The binder covered a broad surface of a Staphylococcus GNAT family acetyltransferase, spanning a helical patch of nonpolar and charged side chains, proline-containing loops, and strands bearing basic residues.

Target sequence: MHFKKATIEDVAIIHKLMMDAFAEYANVKVPSTALLEKEDDIRKSFLHHKEEAIIAYDADKPVGMLRFKINNQALSFHRVSIDSKVQGRGIGKQLLNYLEYHSYQNGITELVCKVRMNVTKNMKFYSDLGYVISDKKILTKPNNQLLELATMTKLLN

The starting design was a 63-residue minibinder with three helices and a C-terminal tail: SVLAAMREFVRRLSQELSYFDALRAAYELFEELIRRAPSREAAERIEEAMRQLFNEDGDDSPG

Co-folded model of the target and the binder:
Amino acid sequence: MHFKKATIEDVAIIHKLMMDAFAEYANVKVPSTALLEKEDDIRKSFLHHKEEAIIAYDADKPVGMLRFKINNQALSFHRVSIDSKVQGRGIGKQLLNYLEYHSYQNGITELVCKVRMNVTKNMKFYSDLGYVISDKKILTKPNNQLLELATMTKLLN
Amino acid sequence: SVLAAMREFVRRLSQELSYFDALRAAYELFEELIRRAPSREAAERIEEAMRQLFNEDGDDSPG
Repeated sequence: MHFKKATIEDVAIIHKLMMDAFAEYANVKVPSTALLEKEDDIRKSFLHHKEEAIIAYDADKPVGMLRFKINNQALSFHRVSIDSKVQGRGIGKQLLNYLEYHSYQNGITELVCKVRMNVTKNMKFYSDLGYVISDKKILTKPNNQLLELATMTKLLN
Repeated sequence: SVLAAMREFVRRLSQELSYFDALRAAYELFEELIRRAPSREAAERIEEAMRQLFNEDGDDSPG
């Protein structure tokens, strides 16, 4: 398994990984808006909003990614995506461990993400990696469904 | 505000469509409005509102 910081030429790979991994969010009460993102939206975010990404490769095959932004010494990441065909192999953990190592080497002091609190597998995934809840909020979506989000944070030593 | 107008538009569409289809229809319309915006400033207002509306999900699929 090796990891690579994405370039603008990798946007199609990132989009494909995201669409595959997020298919599970198509038929839920509050669908993921990731399913509406286009390659051009990701490209614009890299070029104009200082977004970056890391891609995990199994040999030459892209099998996972996450997207992130750095603000001062905090790194916020989102859209963690693992290829559905290779889930259950600990690739998500390896990707997050790489993110921690890389972040620490670059002077980042905290990692931040937001998690749907009703998705207990994801809450457990981050809790098992040493993330803790640092904030909670309730969003009212346009269809009046409520989405309870936890901000989960890991401090880096 | 542009964000409030977008939220209301999606809400009204979701009375006729599934919520996901309402979001998709709104997304496509607002992308067209950006392309036809009368100024860069107007386009940027629409883009910012779309980012706020379409990136507040807190979702991941880490396996």

All structures and binding outcomes described here came from a structure prediction model, and none was measured experimentally. Each mutant was made from, and compared with, the best binder so far, called the baseline.

## Mutant 1: E56P+G63Q

E56P+G63Q was predicted to bind far better than the starting design and became the baseline. Both tail positions had only grazed the target. Proline now rested against target H78 and R79, while glutamine hydrogen-bonded to the backbones of target G88 and K121. Either edit could have helped anchor the tail, and their contributions were not separated.

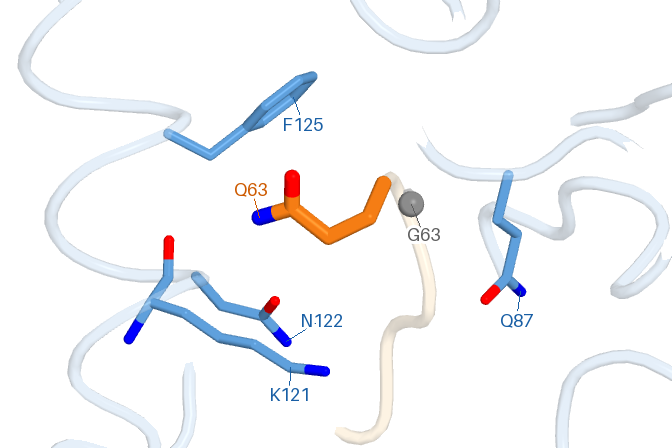
G63Q near target Q87, K121, N122 and F125, with the old residue gray, the new orange and the target blue. In every panel, a dashed line is a polar contact in that particular model; only those that persist from model to model count as bonds in the text.

## Mutant 2: F20L

F20L, in helix 2, weakened the modelled interaction. Phenylalanine had covered target P31, L35 and L36. Leucine kept target P31 and reached A26 but lost both leucines, suggesting that it was too small to span this nonpolar patch.

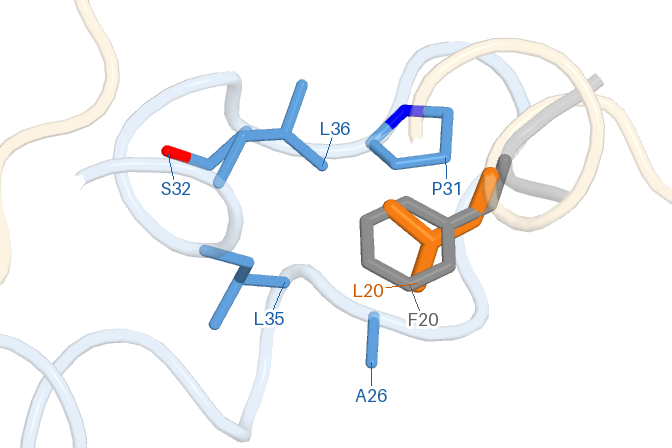
F20L beside target A26, P31, L35 and L36.

## Mutant 3: F20Y+D60R

F20Y+D60R was expected to hurt greatly. Tyrosine retained target P31 and L35 but lost L36. In the tail, aspartate had hydrogen-bonded to target Y25, R79, V80, N122 and Y126, whereas arginine made only a salt bridge to target E24. Losing that network was the likelier cause, although neither edit was tested alone.

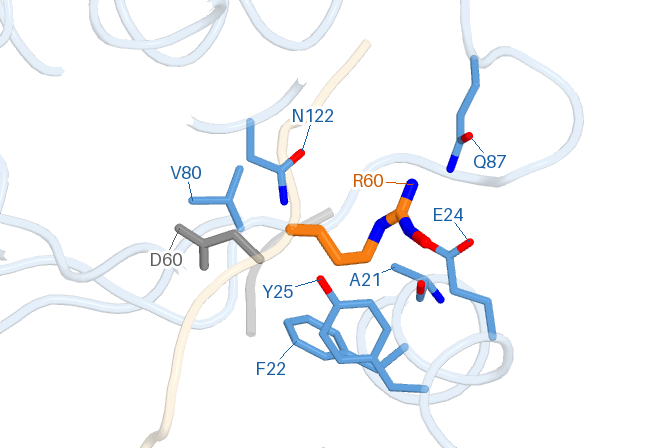
D60R among target E24, Y25, V80 and N122.

## Mutant 4: S61G

With S61G, the modelled interaction became much weaker. This tail serine had hydrogen-bonded to target E24 and to the backbones of target A21, V80 and I82. Glycine preserved only the bond to target V80, plausibly because it both removed the hydroxyl and loosened the chain.

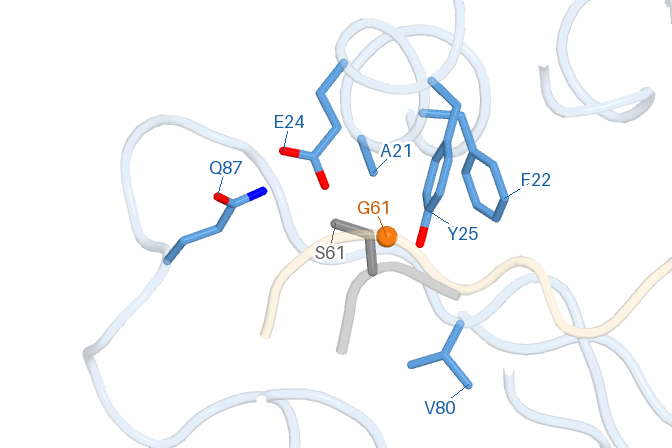
S61G near target A21, E24 and V80.

## Mutant 5: S61F+Q63G

S61F+Q63G was predicted to bind far worse. Phenylalanine exchanged the serine's hydrogen bonds for contact with target V80 and F125 and a backbone bond to N122. Glycine gave up the glutamine's bonds to target G88 and K121, so both edits may have unsettled the tail.

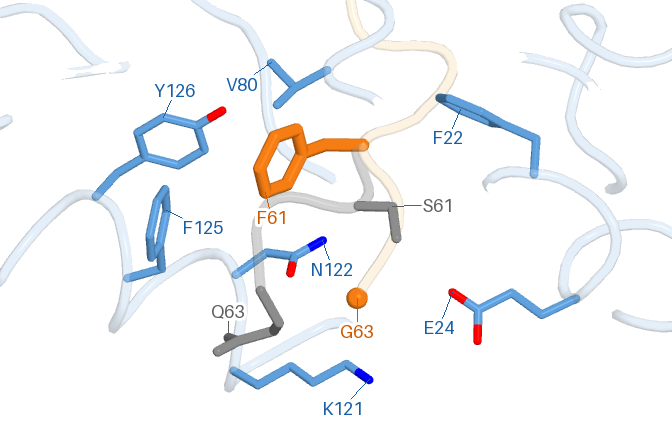
S61F+Q63G near target V80, K121, N122 and F125, with the old binder overlaid on the new pose.

## Mutant 6: R7Q

R7Q, in helix 1, was expected to hurt. Glutamine still lay against target P142 but lacked arginine's hydrogen bond to the backbone of target T140, probably because of its shorter reach.

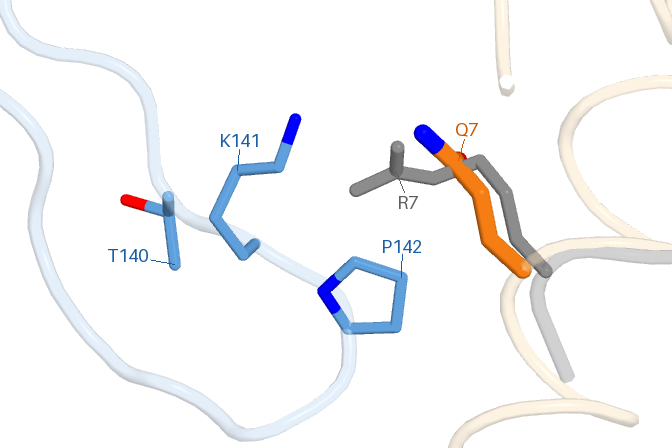
R7Q beside target T140, K141 and P142.

## Mutant 7: F20T

F20T made the modelled interaction far weaker. Of the phenylalanine's three partners, threonine only brushed target P31, and hydrogen bonds from binder R7 and D57 also disappeared. Together with the milder loss for leucine, this suggested a need for a large hydrophobic side chain.

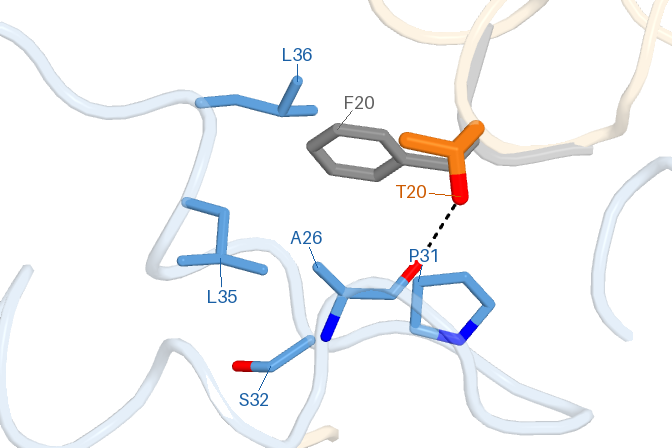
F20T facing target P31, L35 and L36.

## Mutant 8: D59L

The tail edit D59L was predicted to bind worse. Leucine stayed against target Y25 and S32 and touched R116, but lost the aspartate's contact with target F22, hydrogen bond to S32 and salt bridge to R79. A negative charge appeared better suited to this arginine-flanked site.

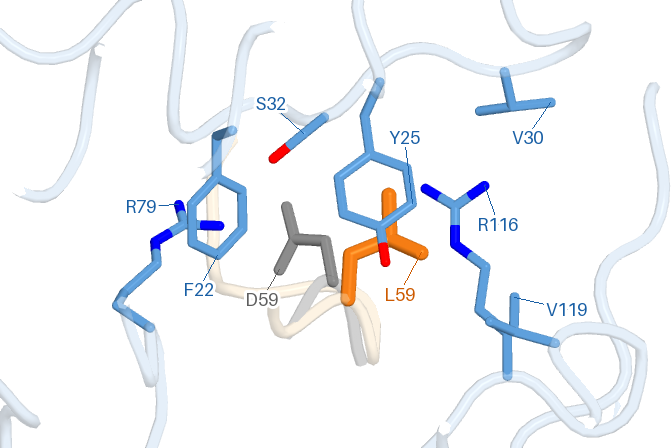
D59L among target F22, Y25, S32, R79 and R116.

## Mutant 9: R51K+S61A

R51K+S61A weakened the modelled interaction. In helix 3, lysine lost arginine's hydrogen bond to target H49. Alanine kept serine's backbone bonds to target V80 and I82 but not its hydrogen bonds to target A21 and E24. Keeping both backbone bonds may explain why this pair cost less than S61G.

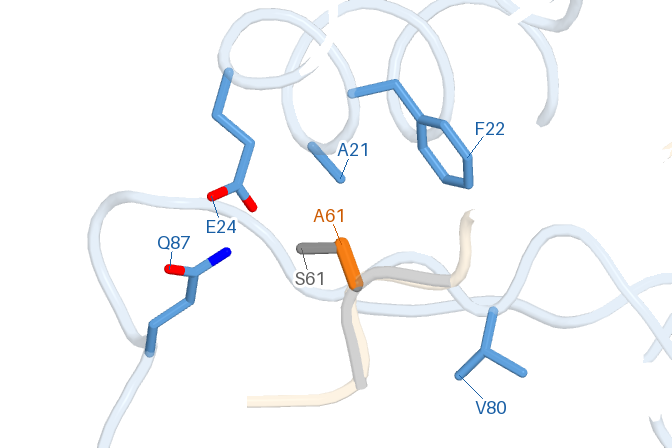
S61A near target A21, E24 and V80.

## Mutant 10: Y27A+L53I

Y27A+L53I was expected to hurt severely. In helix 2, tyrosine had leaned on target K38 and hydrogen-bonded to target D41, while alanine made no lasting contact. Binder position 53 only skimmed the target with either side chain, pointing to the missing tyrosine as the more probable cause.

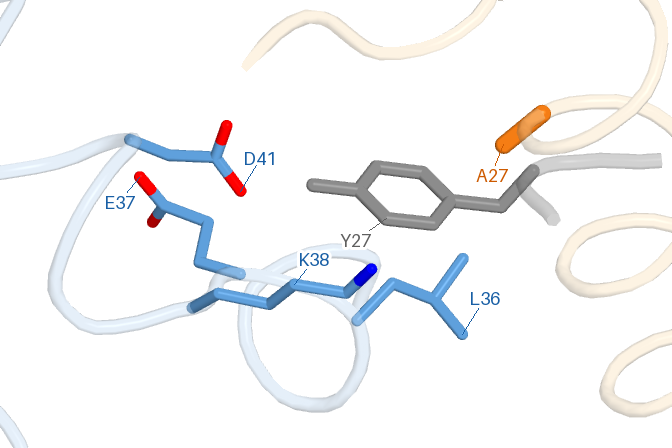
Y27A opposite target L36, K38 and D41.

## Mutant 11: Y27F

Y27F was predicted to bind far worse. Without the hydroxyl, the ring lost its hydrogen bond to target D41 and its contact with target K38. An aromatic ring alone was apparently insufficient beside these charged residues.

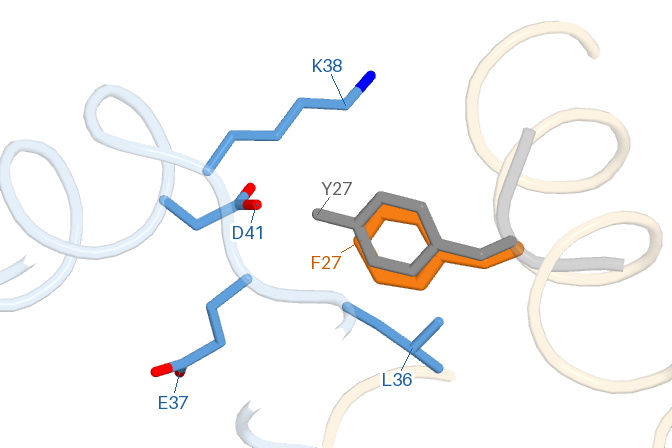
Y27F beside target L36, K38 and D41.

## Mutant 12: N55G

N55G strengthened the modelled interaction and was carried into the baseline. Neither residue, just past helix 3, made much contact itself. However, binder F54 gained a backbone hydrogen bond to target R79, and binder L53 and P62 met target P142 and Y126, respectively. Glycine may have let the neighbouring chain settle differently.

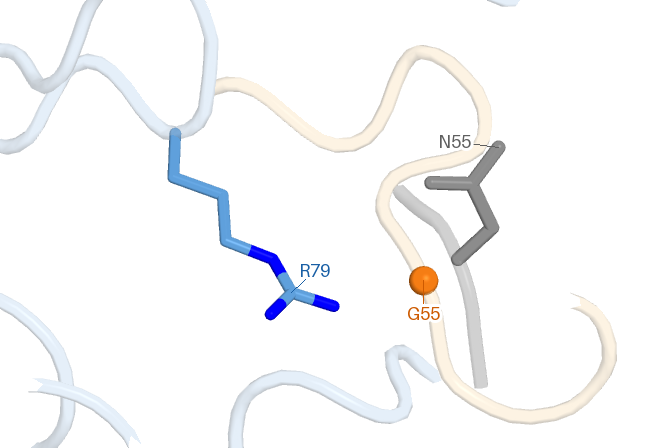
N55G near target R79.

## Mutant 13: R24Y+P56Q

R24Y+P56Q was expected to hurt substantially. Tyrosine in helix 2 touched target L36, as arginine had. Glutamine gained a hydrogen bond to target H78 but lost proline's contact with target R79, which also lost its bond from binder F54. Proline's rigidity may have organized the tail, though a cost from R24Y could not be excluded.

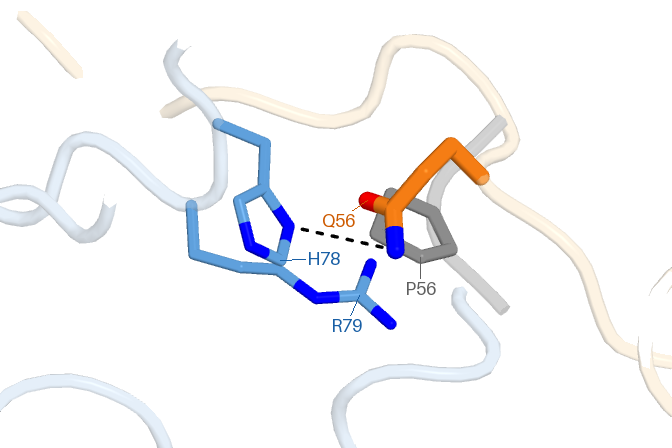
P56Q beside target H78 and R79.

## Mutant 14: Y27H+G55N

The modelled interaction became far weaker with Y27H+G55N. Histidine kept target L36 but lost K38 and the hydrogen bond to D41, presumably falling short of the tyrosine hydroxyl's reach. Restoring asparagine undid the earlier favorable edit, and the bond from binder F54 to target R79 vanished, so both edits probably contributed.

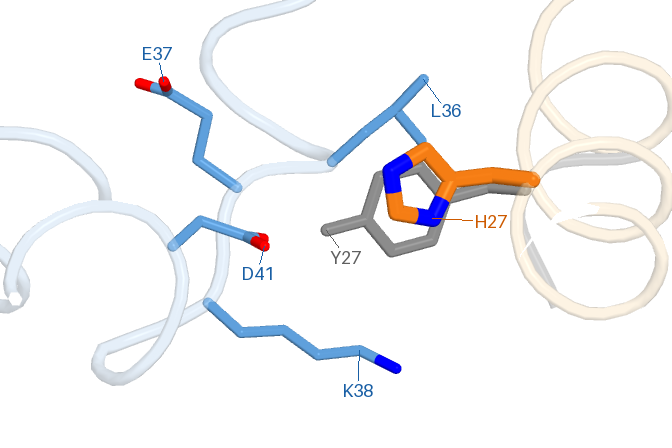
Y27H facing target L36, K38 and D41.

## Mutant 15: G55E

G55E was predicted to bind about as well as the baseline, which kept glycine. Glutamate likewise hardly met the target. Binder L53 and F54 lost the contacts gained with N55G at no evident cost, so those contacts did not explain the preferences here.

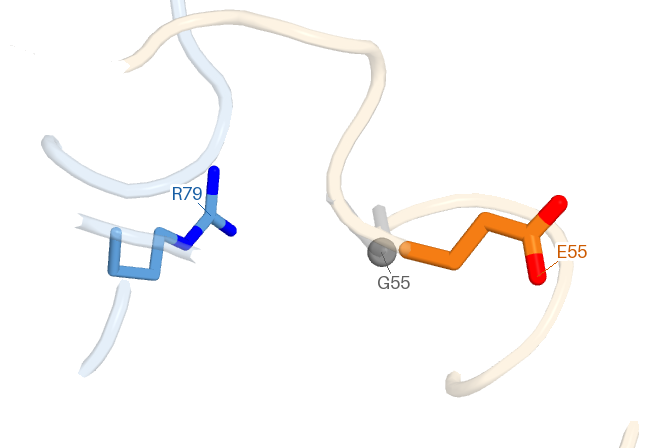
G55E near target R79.

## Mutant 16: G58L+D60M

G58L+D60M weakened the modelled interaction greatly. Leucine lay against target R116 in place of glycine's backbone hydrogen bond, methionine formed none of the aspartate's hydrogen bonds, and the binder shifted position. Bulky nonpolar residues seemed a poor fit for this stretch of tail, although either edit could have dominated.

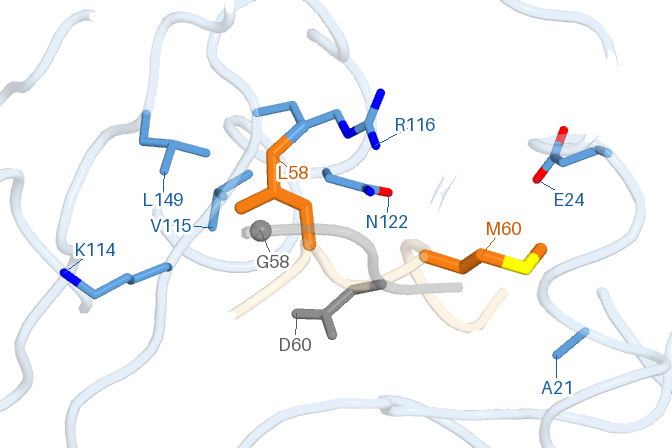
G58L+D60M among target A21, E24, R116 and N122.

## Mutant 17: M50K

M50K was expected to help and joined the baseline. Methionine in helix 3 had made no persistent target contact, whereas lysine formed a salt bridge with target D41, against which binder Y27 now also rested. The gain plausibly came from giving this acidic residue a positive partner.

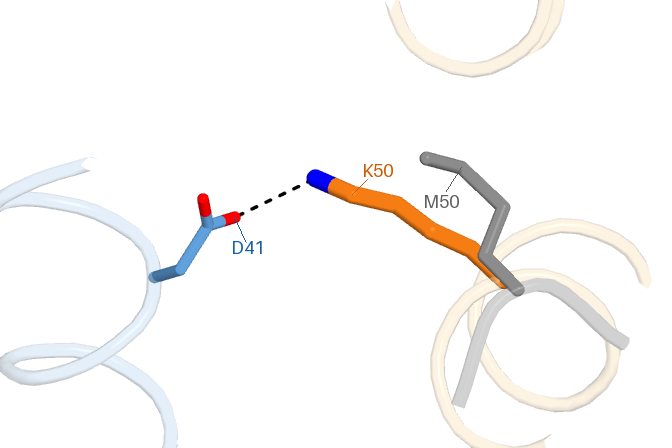
M50K beside target D41.

## Mutant 18: L23A

L23A, in helix 2, was predicted to bind worse. Both side chains made only glancing target contact, and interactions elsewhere were both gained and lost, leaving no clear explanation. Leucine may have supported nearby binder Y19 and Y27, which lost contact with target P31 and K38, respectively.

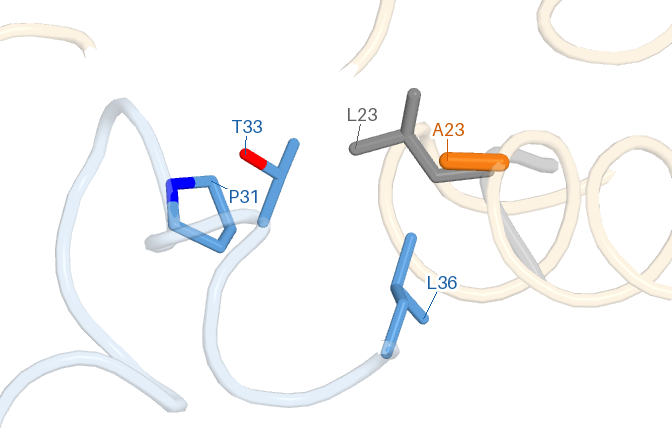
L23A near target P31, T33 and L36.

## Mutant 19: Y19F

Y19F left the modelled interaction essentially unchanged and was not retained. Phenylalanine in helix 2 preserved the contacts with target P31, P142 and N143 and added K141, suggesting that the hydroxyl was dispensable here.

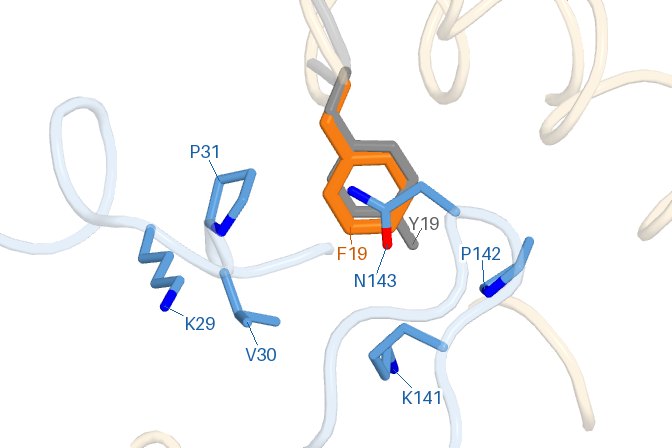
Y19F among target P31, K141, P142 and N143.

## Final design and target preferences

The best design carried M50K+N55G+E56P+G63Q and was predicted to bind far better than the start: SVLAAMREFVRRLSQELSYFDALRAAYELFEELIRRAPSREAAERIEEAKRQLFGPDGDDSPQ

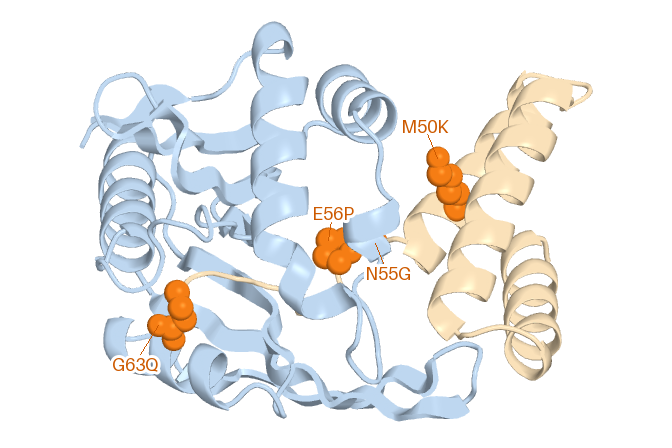
The final complex, with the target pale blue, the binder pale orange and side chains differing from the start as orange spheres.

On the binder's helices, the predictions favored a large hydrophobic residue, F20, over target P31, L35 and L36, and both the Y27 hydroxyl and the K50 charge at target D41. Binder R7 and L23 were preferred to shorter replacements, while position 19 accepted tyrosine or phenylalanine.

In the binder's tail, they favored acidic D59 near target R79 and small, hydrogen-bonding S61, with glycine or glutamate at position 55. Binder P56, G58, D60 and Q63 were also supported, though only by paired edits. The changes to avoid, by these predictions, were shrinking binder F20, removing the Y27 hydroxyl, and trading the tail's hydrogen bonds for bulk or flexibility.